A phenylalanine at the end of a short helix stands out in this site on the DUF222 domain-containing protein from Mycolicibacterium, the target of a 92-residue helical minibinder. Nothing here is measured: all structures and outcomes are computed predictions.

Target sequence: MGCSREDVLGAFDALDTVVESILALDYDALSAAERVGLDARLERNLRRLPVAEQALIASVIAETEPARLGEGSWKKVLITALRVSGADAGRRLRRAKALGPRRGLTGTPLPPLWESTAAAQAQGLLGEEHVAIIARACQVFCVSRLCDFPGGCRYRYGSMRSG

Starting binder: MSTIEDILEALREVKKLLKNGVEPEVAKTLGAELIKTFRDSIVDEEFREVFEEMFEQMSEKVKKSPEKFSDFFLEFLDEFEKALEKKKKKEE

Modelled complex:
């Protein structure tokens, strides 16, 4: 994607402007049912925004090292930049790894590791509670050793090759 | 807590979410992602065969009544938990 610096910053400036406009609203002209409808609409948008953060984090990690940003780890980079807890920084890093854009060994774009989840998140169909449940199940299952009883162990994330 | 116990705990959370009711698209996303992950994580060929039989049985039910996907996926998870429990006891 060949977005210019101005395109990127302009898009985030527009987001700032829209948020300020929404915060200035009163809802007196709308019915209670319409207000609930707007809350649902807001929720759907809030569910989509993590996709942008996951892409940002993935792009930074692909481009450089934590030391070039003055820190000893990516977790520390996020703690310092976002002023979040270590646990929350870790969560954001794991989400970017699983749901964010990826590249193969030749630089070719690859789908996210959790492709179905990433697509649904981008459409606003999954809230954080849904993603957390999916993430926990997928993560504990992937590190599981349920498969250690047969002779050959095929390790998905370190030793498995195309087959 | 064992690795299998961690998985069983995570599955209980998935079942709780489904039982409380979710939009059909959420249920389908959970199913697609978890089944793919389960399949990709099983290397024991005997256990994989058990898994694929359970998945095929669920798939046939979904073909006949797609609107009941959540119910059939809950049944699948119940059977999968039983298979995991059986495997855990065999290892002990």
């Amino acid at each position: 994607m060949g977005c210019s610096r101005e395109d990127v910053l302009g898009a985030f400036d527009a987001l700032d402007t829209v948020v300020e406009s929404i915060l200035a609203l009163d809802y007196d002209a709308l019915s209670a049912a319409e207000r609930v409808g707007l809350d649902a609409r807001l929720e759907r948008n809030l569910r989509r925004l993590p996709v942008a953060e996951q892409a940002l984090i993935a792009s930074v990690i692909a481009e450089t090292e934590p030391a070039r940003l003055g820190e000893g780890s990516w977790k520390k980079v996020l703690i310092t930049a976002l002023r979040v807890s270590g646990a929350d920084a870790g969560r954001r890093l794991r989400r970017a790894k699983a749901l964010g854009p990826r590249r193969g060994l030749t630089g070719t774009p690859l789908p996210p590791l959790w492709e179905s989840t990433a697509a649904a998140q981008a459409q606003g169909l999954l809230g954080e509670e849904h993603v957390a449940i999916i993430a926990r199940a997928c993560q504990v299952f992937c590190v599981s050793r349920l498969c250690d009883f047969p002779g050959g162990c095929r390790y998905r994330y370190g030793s498995m090759r195309s087959g | 807590m064992s690795t299998i116990e961690d998985i069983l705990e995570a599955l209980r959370e998935v079942k709780k979410l489904l039982k409380n009711g979710v939009e059909p698209e959420v249920a389908k996303t959970l199913g697609a992602e978890l089944i793919k992950t389960f399949r990709d994580s099983i290397v024991d060929e005997e256990f994989r065969e058990v898994f694929e039989e359970m998945f095929e049985q669920m798939s046939e039910k979904v073909k006949k009544s797609p609107e009941k996907f959540s119910d059939f996926f809950l049944e699948f998870l119940d059977e999968f938990e039983k298979a995991l429990e059986k495997k855990k006891k065999k290892e002990e």

Residues numbered above 100 below belong to the target, including that phenylalanine, Phe141; all others belong to the binder. At the start, binder helix 1 lies along target His130, Ile133, Ala137 and Val140, while helix 2 runs from Leu125 and Leu126 past Ile134 to Phe141. Each variant is made from the running best and compared with it.

The variant p.Val14Lys/p.Leu34Lys/p.Glu91Asp ranks far worse than the starting design. Originally Val14 rests on Ile133, Glu91 meets Phe149, and Leu34 grazes Ile134, Ala137 and Cys138. The variant cannot be placed reliably on the target. Putting charged lysines against this largely nonpolar surface is a likely cause.

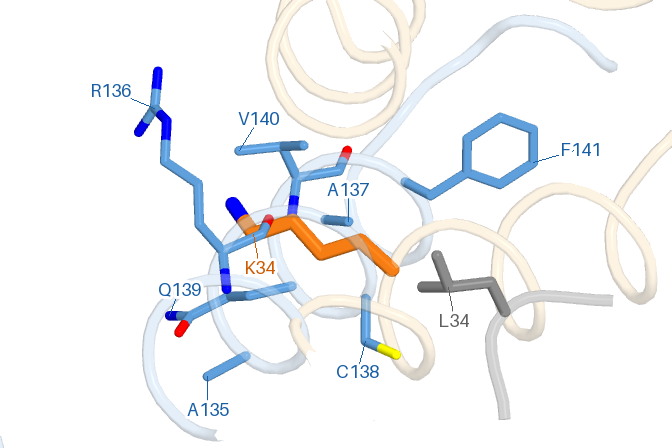
The p.Leu34Lys mutation, overlaid on the earlier pose near Ala137, Cys138 and Phe141, with the old side chain gray, the new one orange and target residues blue. These views use one predicted model apiece and draw its polar contacts as dashes; the text counts only contacts that most of the models share.

With p.Glu25Asp/p.Asp44Glu/p.Glu91Asp the ranking is about unchanged, and the starting design stays. Asp25 still reaches Leu125, positions 44 and 91 are left without steady contacts, and Thr29 loses Ser116. All three mutations conserve charge, and the lost contacts, including that of Glu91 with Phe149, appear to matter little.

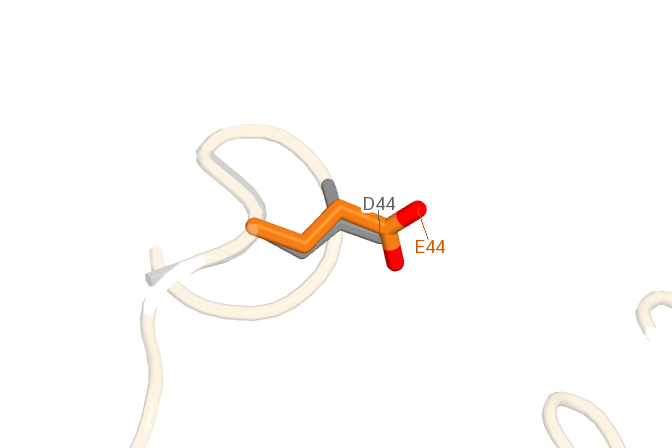
The p.Asp44Glu mutation, with the old binder overlaid on the new pose and no target residue near enough to draw.

The pair p.Leu34Glu/p.Val43Ile is predicted to impair binding severely. Val43 previously lies against Cys147 and Arg154, but no dependable pose emerges after the mutations. Isoleucine adds only a methylene group, so suspicion falls on position 34, where a charge of either sign has now accompanied a large setback.

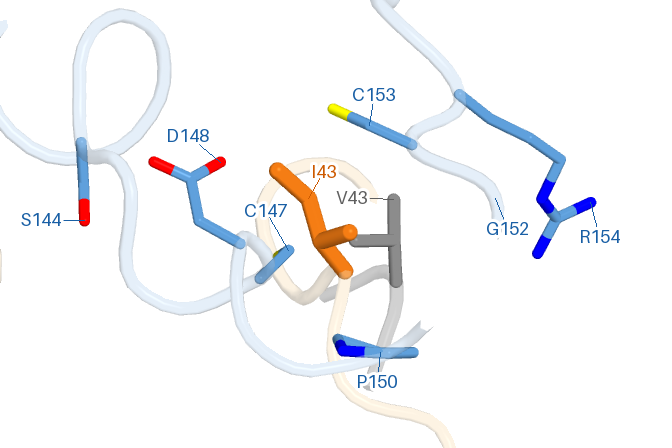
The p.Val43Ile mutation, overlaid on the earlier pose near target Ser144, Cys147 and Arg154.

By the score, p.Ile7Leu/p.Val26Leu/p.Leu34Phe is inferior. Leu7 keeps Val140, Phe141 and Leu146 but loses Ser144, and Leu26 retains the valine's partners, Leu126 and His130. Phe34 now reaches Phe141, while binder Phe80 loses it. The added ring may displace existing packing, though its effect is not isolated.

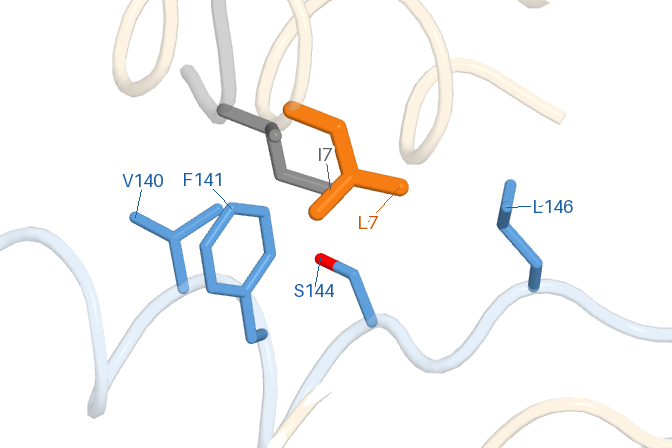
The p.Ile7Leu mutation among target Val140, Phe141, Ser144 and Leu146.

The combination p.Ala10Met/p.Leu30Ala/p.Phe47Tyr is expected to hurt. Position 10 trades Ala137 for Cys138 and Phe141, Ala30 hardly reaches the leucine's partner Ile134, and position 47 stays off the target. The binder shifts, gaining a hydrogen bond from Glu23 to His130 but separating Leu17 from His130 and Ile7 from Ser144 and Leu146. Extra bulk on one helix and a gap on the other may unsettle the fit.

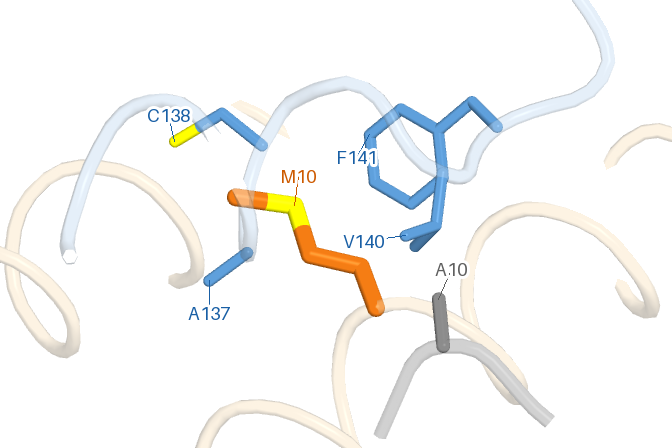
The p.Ala10Met mutation near target Ala137, Cys138 and Phe141, with the old binder overlaid on the new pose.

The variant p.Leu30Ile/p.Phe38Ile is predicted to improve binding and becomes the running best. Ile30 still sits against Ile134 and Ile38 against Phe141, while Ile7 loses Leu146. These contacts do not explain the gain, although the branched side chains may fit the same surfaces more snugly. Both mutations are carried forward.

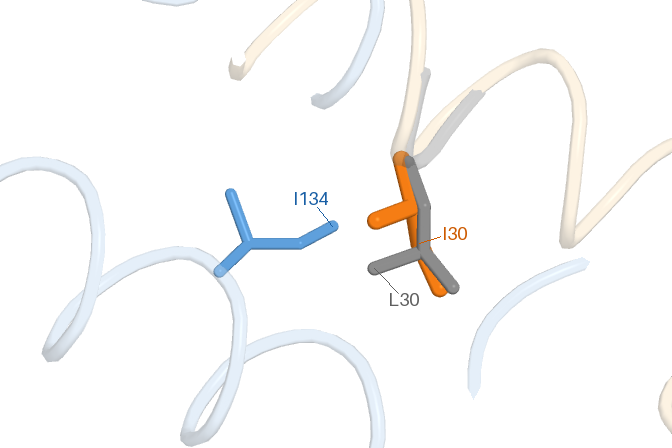
The p.Leu30Ile mutation beside target Ile134.

Against this new running best, p.Lys36Asp/p.Glu91Phe ranks worse. Position 36 gives up a glancing contact with Leu113. Glu91 already lacks a steady partner in this design, and phenylalanine finds none either. Glu33 also stops packing against Thr117, perhaps because a second carboxylate one helical turn away disturbs it.

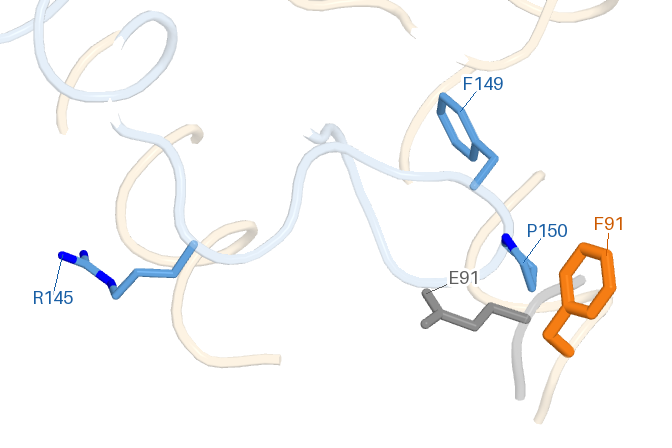
The p.Glu91Phe mutation with target Arg145, Phe149 and Pro150.

The set p.Glu33Trp/p.Asp40Gln/p.Glu91Leu is predicted to be very harmful. In the running best, Glu33 nestles against Trp114, Thr117 and Ile134 and forms hydrogen bonds to the backbone of Ser116 and Thr117 and to the Thr117 side chain. The variant has no reliable pose. Neither Asp40 nor Glu91 has a steady contact to lose, so the likeliest cause is that a bulky indole cannot replace a carboxylate as a hydrogen-bond acceptor.

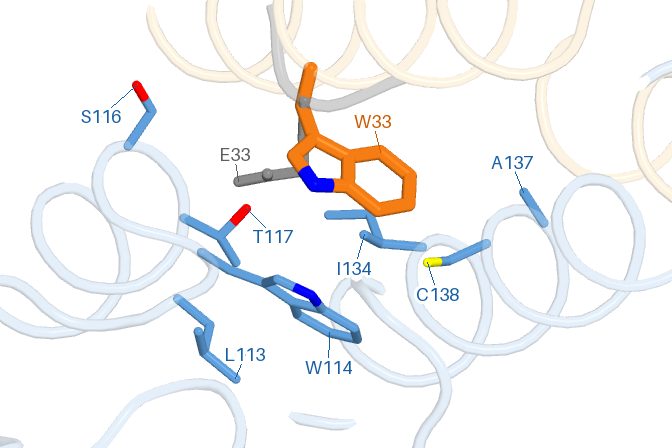
The p.Glu33Trp mutation among target Trp114, Ser116, Thr117 and Ile134.

The variant p.Ser2Ala/p.Ile7Arg/p.Leu11Val is superior by the score, and all three mutations join the running best. Arg7 preserves the packing against Val140 and Phe141 and adds a hydrogen bond to the Val140 backbone. Position 2 moves from Val143 to Val140, and Val11 stays on Phe141. As the binder shifts, Glu13 gains Ile133 and Thr37 gains Phe141, while Glu33 loses its packing against Thr117. Arginine plausibly suits the end of a target helix, where its stem can cover nonpolar atoms and its tip can reach a free carbonyl, but the credit belongs to the three mutations together.

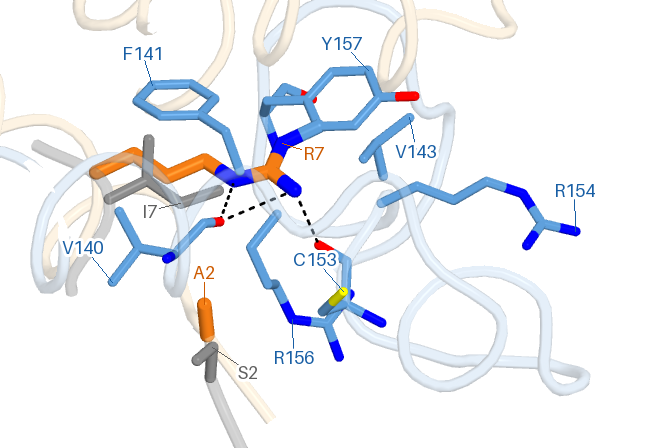
The p.Ser2Ala/p.Ile7Arg mutations near target Val140, Phe141 and Val143.

The pair p.Met1Ser/p.Asp40Glu is predicted to be harmless, with no gain, and is not kept. Although the pose moves, neither position holds a steady target contact before or after, which fits the neutral result.

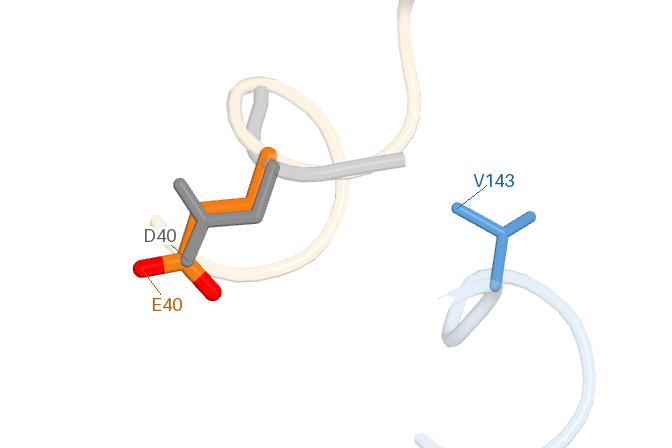
The p.Asp40Glu mutation near target Val143.

With p.Arg7Tyr/p.Glu46Arg the design ranks far worse. Tyr7 covers Val140 and Phe141 and adds Leu146, but the backbone hydrogen bond disappears. The binder shifts, bringing Val43 onto Cys147 and taking Ala2 off Val140. More packing apparently does not make up for the arginine, although the charge reversal at position 46, which has no steady target contact, could also contribute.

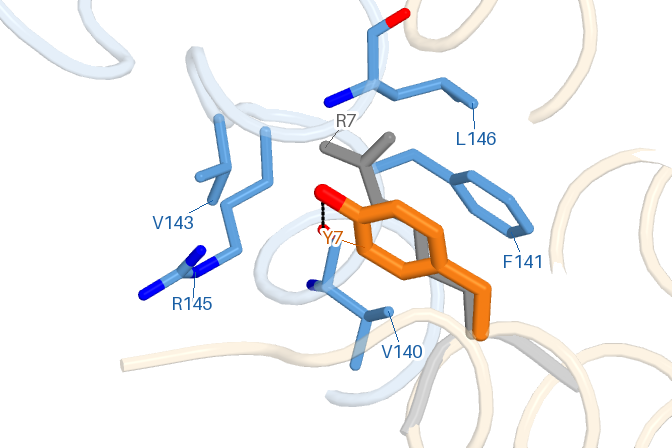
The p.Arg7Tyr mutation near target Val140, Phe141 and Leu146, with the old binder overlaid on the new pose.

The combination p.Ala2Asp/p.Glu25Asp/p.Leu34Gln is expected to hurt badly. In the running best, Leu34 spans Ala137 and Phe141; glutamine keeps only Ala137. Asp2 leaves Val140, and Val11 leaves Phe141 as the pose changes. Asp6 settles on Val140 and Asp25 closes in on Leu125, evidently without compensating. The result again suggests that position 34 needs a nonpolar side chain.

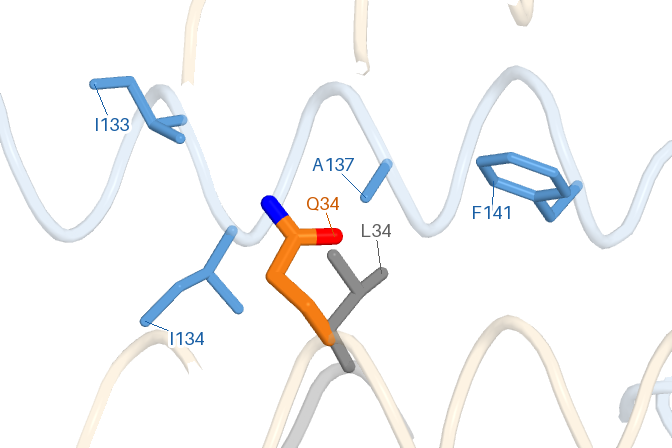
The p.Leu34Gln mutation facing target Ile133, Ile134, Ala137 and Phe141.

The variant p.Met1Ser/p.Ala10Val/p.Ser41Asn ranks about level with the running best and is set aside. Val10 extends from Ala137 to Arg136 and Val140. Asn41 keeps Phe141 and adds Cys142 and Val143, with a hydrogen bond to the latter's backbone, while Ser1 stays free. In the shifted pose, however, Val11 loses Phe141 and Leu34 loses Ala137, so gains and losses may cancel.

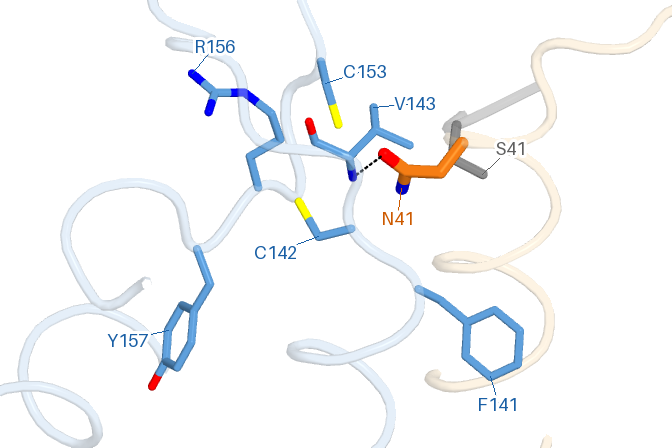
The p.Ser41Asn mutation beside target Phe141, Cys142 and Val143.

The pair p.Arg7Asn/p.Glu13Arg is predicted to impair binding. Asn7 retains Phe141 and forms a hydrogen bond to Ser144, but loses both the packing and the hydrogen bond with Val140. Glu13 lies on Ile133 and makes a salt bridge with Arg136; arginine in its place only brushes Ile133 and has the same charge as Arg136. The pose shifts and Thr37 loses Phe141. Either mutation could account for the decline.

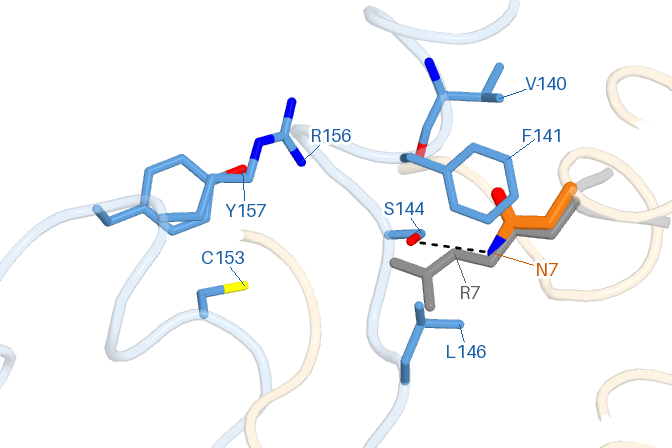
The p.Arg7Asn mutation near target Val140, Phe141 and Ser144.

By the score, p.Ala2Val/p.Ala32Gly/p.Phe47Leu is far inferior. Val2 still meets Val140, and position 47 has no steady target contact either way. Gly32 loses a light touch on Ser116, and neighbouring Glu33 loses its hydrogen bond to the Ser116 backbone. Glycine may loosen helix 2 just where it presents the glutamate, though replacing Phe47 might also affect the binder's own fold.

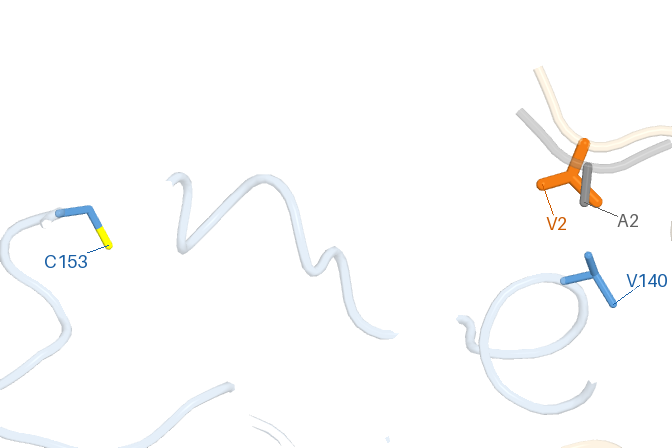
The p.Ala2Val mutation with target Val140 and Cys153.

For p.Ile38Ala/p.Ile42Lys, the predicted effect is strongly harmful. Ala38 scarcely reaches Phe141, which the isoleucine covers, and Ser41 loses the same ring as the binder moves. Alanine probably leaves a gap beside it. Position 42 has no steady target contact in either form, so any cost of the lysine is likely indirect.

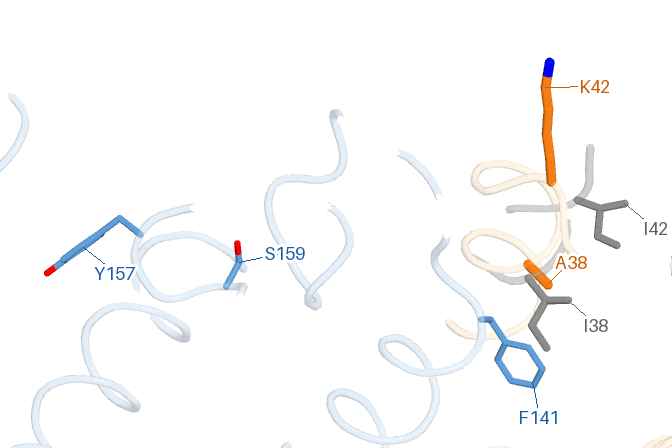
The p.Ile38Ala/p.Ile42Lys mutations with target Phe141, Tyr157 and Ser159.

The set p.Ala2Pro/p.Leu34Met/p.Ile38Val is expected to make little difference and is not adopted. Despite a shift in pose, Pro2 keeps Val140 and Val38 keeps Phe141, while Met34 holds Ala137 but loses Phe141. Nonpolar replacements of similar size seem to be tolerated here.

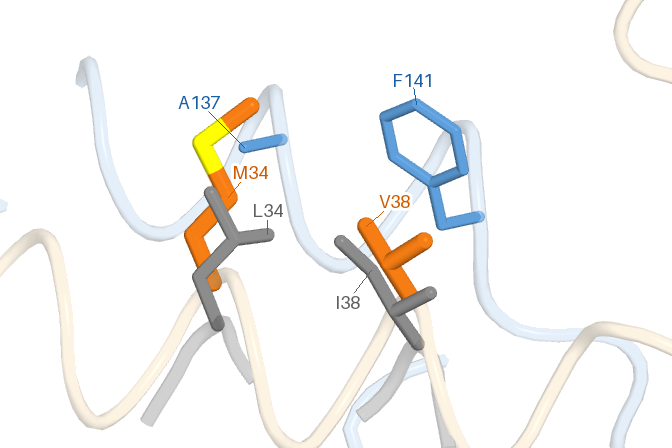
The p.Leu34Met/p.Ile38Val mutations beside target Ala137 and Phe141.

The overall best design is p.Ser2Ala/p.Ile7Arg/p.Leu11Val/p.Leu30Ile/p.Phe38Ile. It ranks far better than the start, and its interface is predicted with confidence.

Final binder: MATIEDRLEAVREVKKLLKNGVEPEVAKTIGAELIKTIRDSIVDEEFREVFEEMFEQMSEKVKKSPEKFSDFFLEFLDEFEKALEKKKKKEE

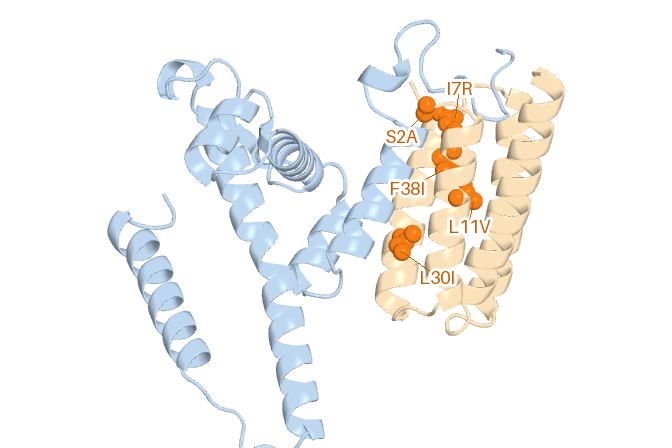
The whole final complex, with the target pale blue, the binder pale orange and side chains that differ from the start as orange spheres.

The predictions favor a binder that surrounds target Phe141, here with Arg7, Val11, Leu34, Thr37, Ile38, Ser41 and Phe80. Medium-sized nonpolar side chains suit the centre: leucine or methionine at 34, isoleucine or valine at 38, and isoleucine at 30 against Ile134. A small residue at 10 fits over Ala137, while Leu17, Val26 and Thr29 extend the packing toward His130 and Leu126. Polar anchors flank this patch: Glu33 bonding to Ser116 and Thr117, Arg7 to the Val140 backbone, and Glu13 to Arg136.

Because the mutations come in groups, these preferences are inferences. The predictions weigh against a charged, polar or aromatic residue at 34, alanine at 30 or 38, methionine at 10, glycine at 32, and replacing the polar anchors. They give little reason to adjust positions 1, 40 or 91, or to seek extra contacts at the expense of the packing around Phe141.